User: What chemical problem does this site pose? The target is the PIN-family toxin component of a toxin-antitoxin system from Bacteroidota, possibly just one domain, and the binder is a 69-residue minibinder.

Target: MPHPGRLRLVVDTNIISYLLTSSFTSLVNGWRTGRFVVLFSEPQINELLDVLSRPRIRNRVPERIANTFITALRRNATRVETTSIVDVCRDKKDNFLLALAQDGLADLLITGDENLLVVERFGGTIILSPSEFTSAFN

Starting binder: MTKSEKILAELEKRVRKAFKEAKKAGKKRQGNEFALFRAAMDEYGASPKEQKKAAIELLKIRHKVEKEN

Co-folded model of the target and the binder:
């Protein structure tokens, strides 16, 4: 059952650098304060934790920011068990994001991937670019 | 006014009422305007492109009302 009153978001993990090193503050602030629910699958959480532990990534991302994001993933991530089979896109990664959005009842899927953006809406989910999402908070 | 604009105007009233009631009660705002939005846009028969444009406008409305409160 969807959580009433809060936007449910799927964020493409390929934009992680925007979450950690950019002025994508509206999304991060909304997630941290509970205004947004950010949905993940368990494999995505494990992948993100693994990527953020790598020396090359830790050297590029300020330690305080990386630790804050890891803590948020462990404590605040809303986990979704993805069971739907989606075959809309050629890329299996894109189909997985759509399945996650469907099973998690996402309001928005935020991605820079043109293959997903051209779909525009999938079921109950509107697909926005990061710039389209942030334009609403100017 | 287009049908999208009428839907958004009605949703703005609902967003403002929800914030006013939450502020009066000292609680965070409740309700999911996007569920009502999607139902209205589907009944209208809006294209995915039109729905995307209207969804961005609804986000702007939500943010504007939050800033005012």
């Amino acid at each position: 059952m969807p959580h009433p009153g809060r936007l449910r978001l799927v964020v493409d993990t390929n934009i992680i650098s925007y979450l950690l090193t950019s002025s994508f503050t509206s999304l991060v602030n909304g997630w941290r304060t509970g205004r947004f629910v950010v949905l993940f699958s368990e494999p995505q959480i494990n992948e993100l934790l693994d990527v953020l532990s790598r020396p090359r990534i830790r050297n590029r991302v300020p330690e305080r920011i990386a630790n804050t994001f890891i803590t948020a993933l462990r404590r605040n991530a809303t986990r979704v068990e993805t069971t739907s089979i989606v075959d809309v896109c050629r890329d299996k990664k894109d189909n997985f994001l759509l399945a996650l959005a469907q099973d998690g009842l996402a309001d928005l899927l935020i991605t820079g991937d043109e293959n997903l953006l051209v779909v525009e809406r999938f079921g109950g989910t509107i697909i926005l670019s990061p710039s389209e999402f942030t334009s609403a908070f100017n | 006014m287009t049908k999208s604009e009428k839907i958004l105007a009605e949703l703005e009233k609902r967003v403002r009422k929800a914030f006013k009631e939450a502020k009066k009660a000292g609680k965070k705002r409740q309700g999911n305007e996007f569920a009502l939005f999607r139902a209205a846009m589907d009944e209208y028969g809006a294209s995915p492109k039109e729905q995307k444009k209207a969804a961005i406008e609804l986000l702007k409305i939500r943010h504007k009302v939050e800033k005012e409160n």

Model: The site mixes greasy side chains with charged ones, so a binder must cover the former without stranding the latter. The target's L7, L108, I126 and L128 lie on strands, with D107, E120 and R121 in loops and E132 on a helix. The binder meets them with its second and third helices. All structures and binding effects here are inferred by computation, not observed.

User: What does Q30Y do in the binder's loop?

Model: It is predicted to leave binding about unchanged. Q30 only grazes the target's P4, whereas tyrosine lies against P2, H3 and P4 and forms backbone hydrogen bonds with H3 and G5. The binder's F19 and A22 also reach the target's N-terminus. These additions bring no evident benefit, so the starting design remains the parent, the sequence on which substitutions are made.

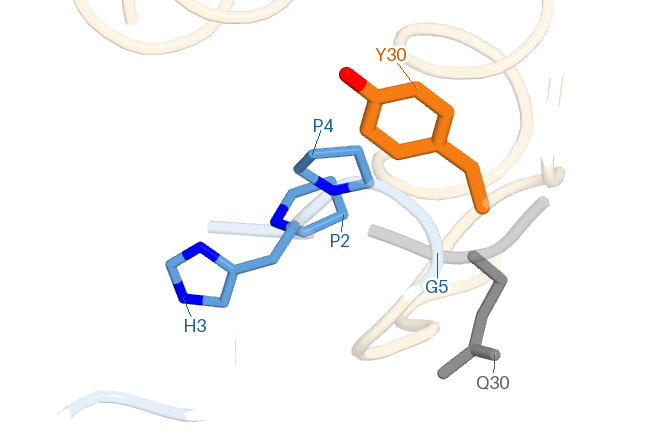
Q30Y beside the target's P2, H3, P4 and G5, with the old side chain gray, the new one orange and target residues blue. Dashes in these pictures mark polar contacts in a single prediction; some don't hold up in repeat predictions, and the text doesn't count them.

User: And Q30F, the same ring without the hydroxyl?

Model: This variant also ranks level with the parent and is not kept. Phenylalanine trades glutamine's light touch for the same ring contacts and backbone bonds as tyrosine, so the hydroxyl seems immaterial here.

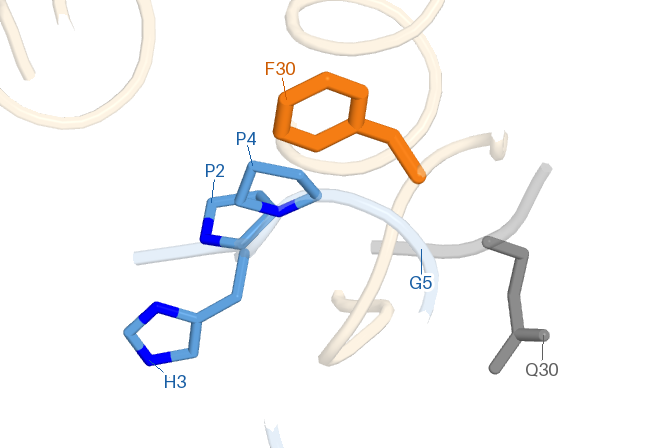
Q30F with the target's P2, H3, P4 and G5.

User: What about E66A, in helix 3?

Model: Predicted binding hardly moves, and the parent stays. E66 forms a salt bridge with the target's R35, while alanine has no lasting contact. The pair may add little because water competes well for charges at an interface's edge.

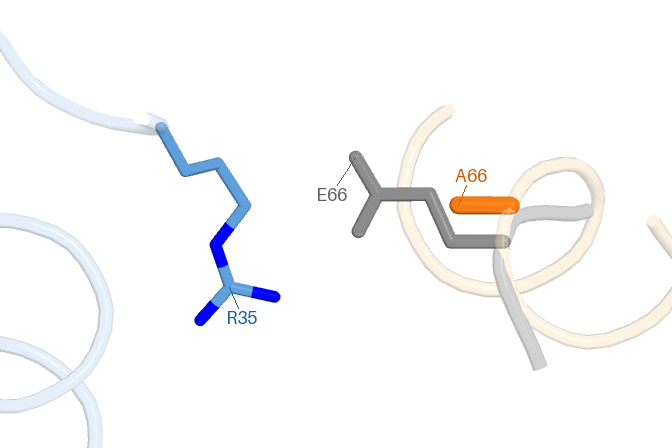
E66A and the target's R35.

User: How does F34L fare, in helix 2?

Model: It is predicted to weaken binding, so F34 stays. The ring rests against the target's L7, D107 and L108, and leucine keeps the first two but loses L108. Greasiness alone seems insufficient: the patch probably needs the ring's reach and breadth.

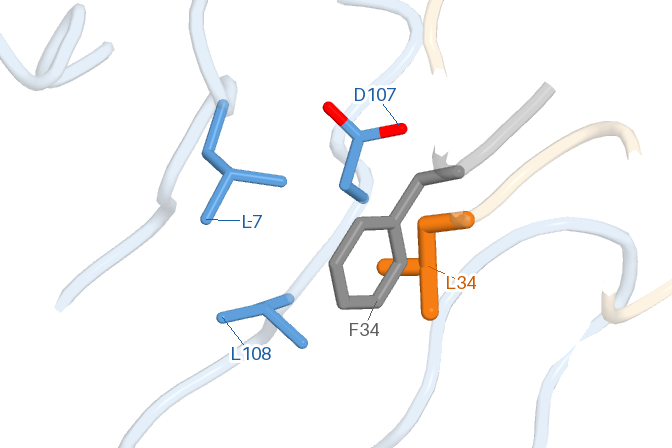
F34L with the target's L7, D107 and L108.

User: What happens with R29Y, in the loop?

Model: It is predicted to strengthen binding, and this variant becomes the parent. R29 just brushes the target's G5, and tyrosine has no persistent partner on the target, so contacts do not explain the gain. A change in the loop's preferred shape is one possibility.

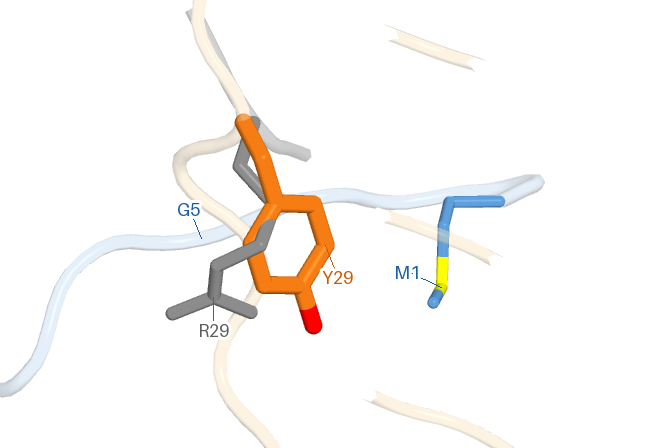
R29Y with the target's M1 and G5.

User: And I56S, in helix 3?

Model: It ranks worse than the R29Y parent and is dropped. Isoleucine sits against the target's L128 and E132, but serine only skims E132 and S135. A small polar group presumably leaves the hydrophobic L128 poorly covered.

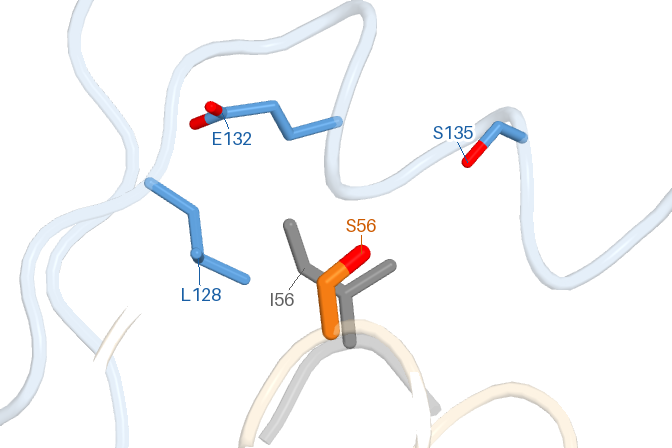
I56S with the target's L128, E132 and S135.

User: What does K49R do in the same helix?

Model: It makes no appreciable difference to predicted binding, and lysine stays. Both residues lean on the target's E120 and hydrogen-bond to it through their own backbone, which exchanging one long cationic side chain for another preserves.

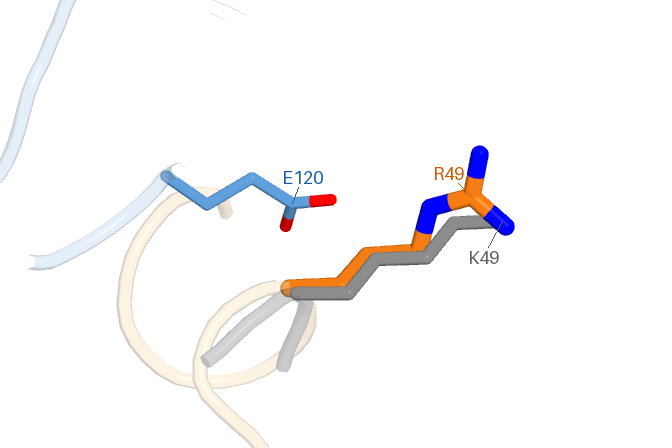
K49R beside the target's E120.

User: What about Q30F, now with Y29 next door?

Model: Here it is predicted to boost binding, and the parent now carries both R29Y and Q30F. Glutamine makes glancing contact with the target's P4 and G5, while the ring settles against R6 and G34, away from the P2 to P4 stretch it occupied earlier. Arginine's long side chain and glycine's exposed backbone can both suit a flat ring. Since the two Q30F variants differ only at position 29, Y29 appears to enable this placement.

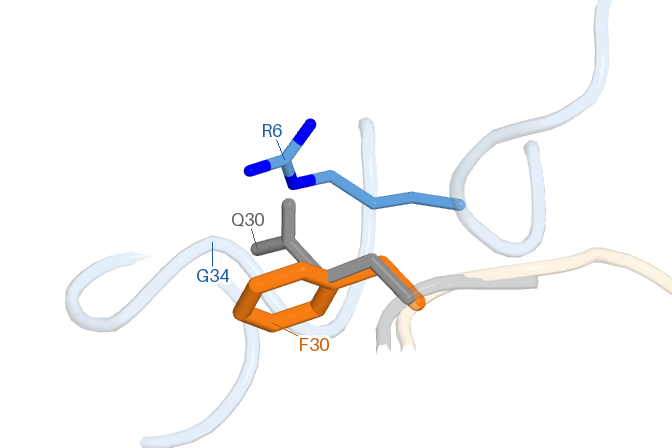
Q30F with the target's R6 and G34.

User: How does K52Y fare, in helix 3?

Model: It is predicted to weaken binding greatly and is discarded. K52 lies along the target's I126 and L128, hydrogen-bonds to the I127 backbone and forms a salt bridge with E132. With tyrosine, the binder cannot be placed reliably, so there are no new contacts to interpret. Lysine's slim hydrocarbon stem and charged tip probably meet needs that a bulky neutral ring cannot.

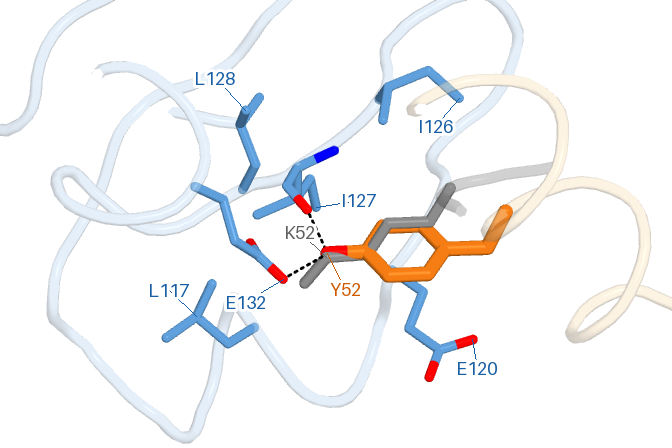
K52Y with the target's L117, E120, I126, I127, L128 and E132.

User: And K28G, in the loop?

Model: The variant ranks worse, so K28 remains. In this parent the lysine has no sustained target contact, and neither does glycine. However, the backbone hydrogen bond between the binder's N32 and the target's G5 disappears, suggesting that glycine's flexibility unsettles the loop.

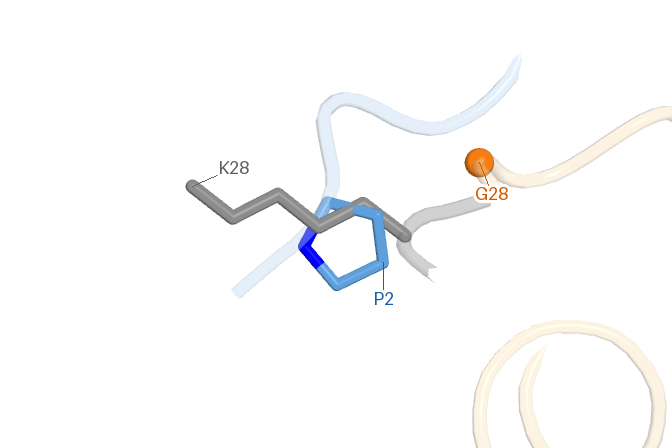
K28G near the target's P2, with the old binder laid onto the new pose.

User: What does Q51Y do in helix 3?

Model: It ranks about even with the parent and is not adopted. Glutamine touches and hydrogen-bonds to the target's R121. Tyrosine gives up that bond but contacts both R121 and I126, while the binder's K52 and L59 pick up the target's E120 and L7, respectively. The extra packing may offset the lost bond.

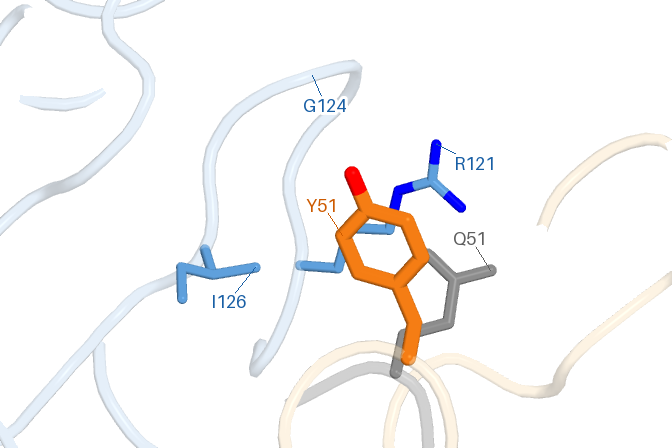
Q51Y with the target's R121, G124 and I126.

User: What about N32E, in the loop?

Model: It is predicted to diminish binding, and N32 stays. Asparagine's backbone bond to the target's G5 gives way to a faint touch. The binder's F34 also loses L108, and its R38 loses a hydrogen bond to the G124 backbone. Asparagine readily adopts turn geometries, so glutamate may reshape the loop and shift helix 2.

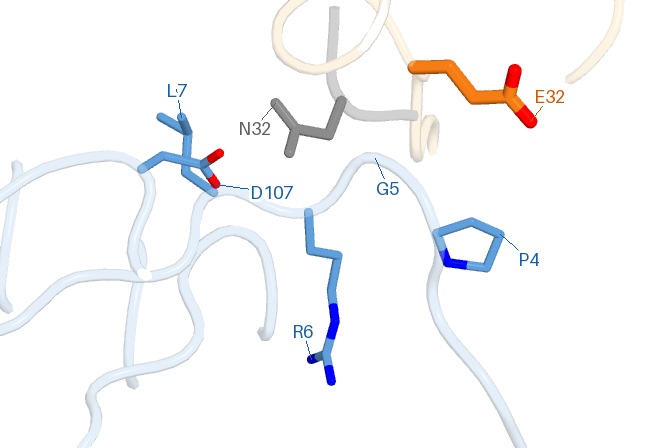
N32E with the target's P4, G5, R6, L7 and D107.

User: And K49R on the parent with both loop substitutions?

Model: Again, predicted binding is essentially the same, and the parent stands. Arginine reproduces lysine's packing and backbone bond with the target's E120.

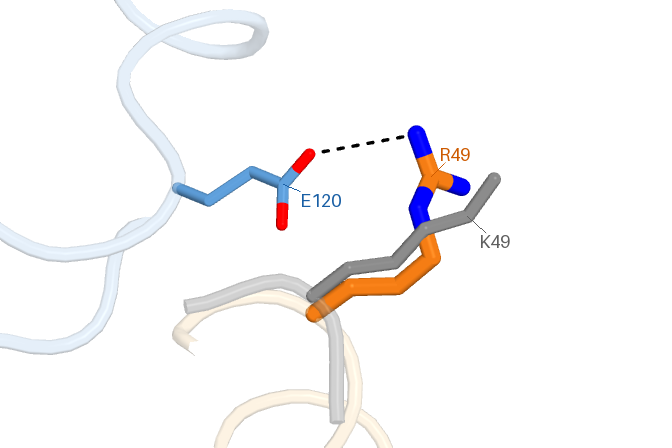
K49R and the target's E120.

User: How does R38N fare, in helix 2?

Model: It ranks alongside the parent, which keeps arginine. R38 forms a salt bridge with the target's D107, rests on G124 and hydrogen-bonds to that residue's backbone. Asparagine retains only the hydrogen bond, while the binder's Q51 gains contact with I126 and its K52 with E120. The salt bridge thus looks dispensable in this setting.

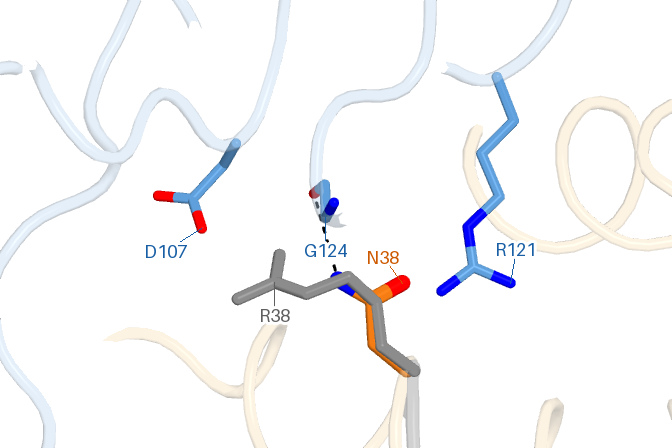
R38N with the target's D107, R121 and G124.

User: And R38I?

Model: It is predicted to diminish binding sharply and is set aside. Isoleucine contacts the target's R121 and I126, and the binder's L59 reaches L7, but arginine's links to D107 and G124 vanish, as does the bond from the binder's N32 to G5. Since asparagine also lacks the salt bridge, the likelier cause is the missing hydrogen bond to G124, perhaps compounded by isoleucine's branched shape.

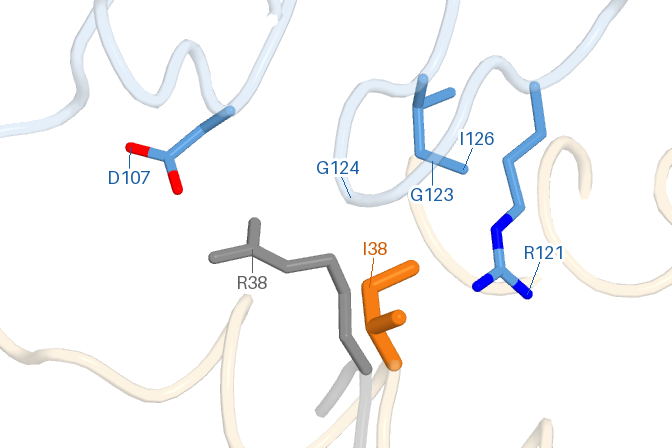
R38I with the target's D107, R121, G123, G124 and I126.

User: What does E66T do in helix 3?

Model: It ranks worse and is not kept. Glutamate lies against the target's R35 and pairs with its charge. Threonine touches P4 instead, and the binder's F30 gains a backbone bond with G5. Alanine lost the salt bridge without penalty on the starting design, so that loss alone is a doubtful explanation. Either R35 matters more with the altered loop, or threonine, a poor helix former, carries its own cost.

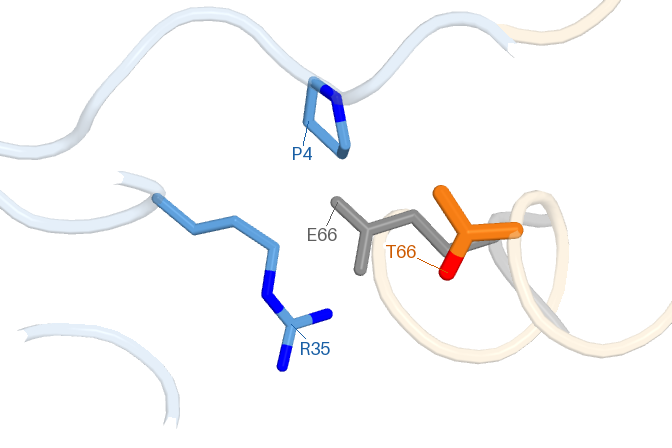
E66T with the target's P4 and R35.

User: Which design comes out best overall, and what does this target want from a binder?

Model: The variant carrying R29Y and Q30F ranks best, better than the start and with a confidently predicted interface.

Its sequence: MTKSEKILAELEKRVRKAFKEAKKAGKKYFGNEFALFRAAMDEYGASPKEQKKAAIELLKIRHKVEKEN

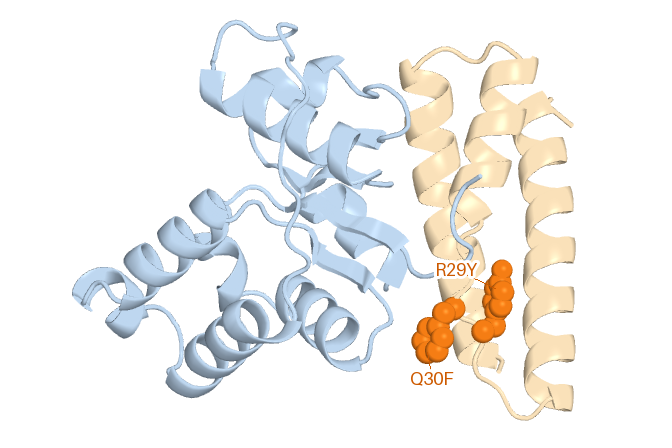
The whole final complex, with the target pale blue, the binder pale orange and side chains that differ from the start as orange spheres.

The predictions favor a large ring at binder position 34 across the target's L7 and L108, and a hydrophobic side chain at 56 against L128. At 52 they favor lysine, spanning I126 and L128 to reach the I127 backbone and E132. Position 38 appears to need a hydrogen-bond donor for the G124 backbone, either arginine or asparagine.

In the loop, they favor Y29 together with F30, whose ring meets the target's R6 and G34, and keeping K28 and N32, which seem to support the backbone link to G5. Position 49 accepts lysine or arginine, 51 accepts glutamine or tyrosine, and glutamate is the safer choice at 66. The binder's D42, A55, L59, K60 and H63 also line the interface, but their preferences are untested.

The predictions argue most strongly against tyrosine at 52 and isoleucine at 38. They also disfavor shrinking the side chains at 34 and 56, and placing glycine at 28, glutamate at 32 or threonine at 66.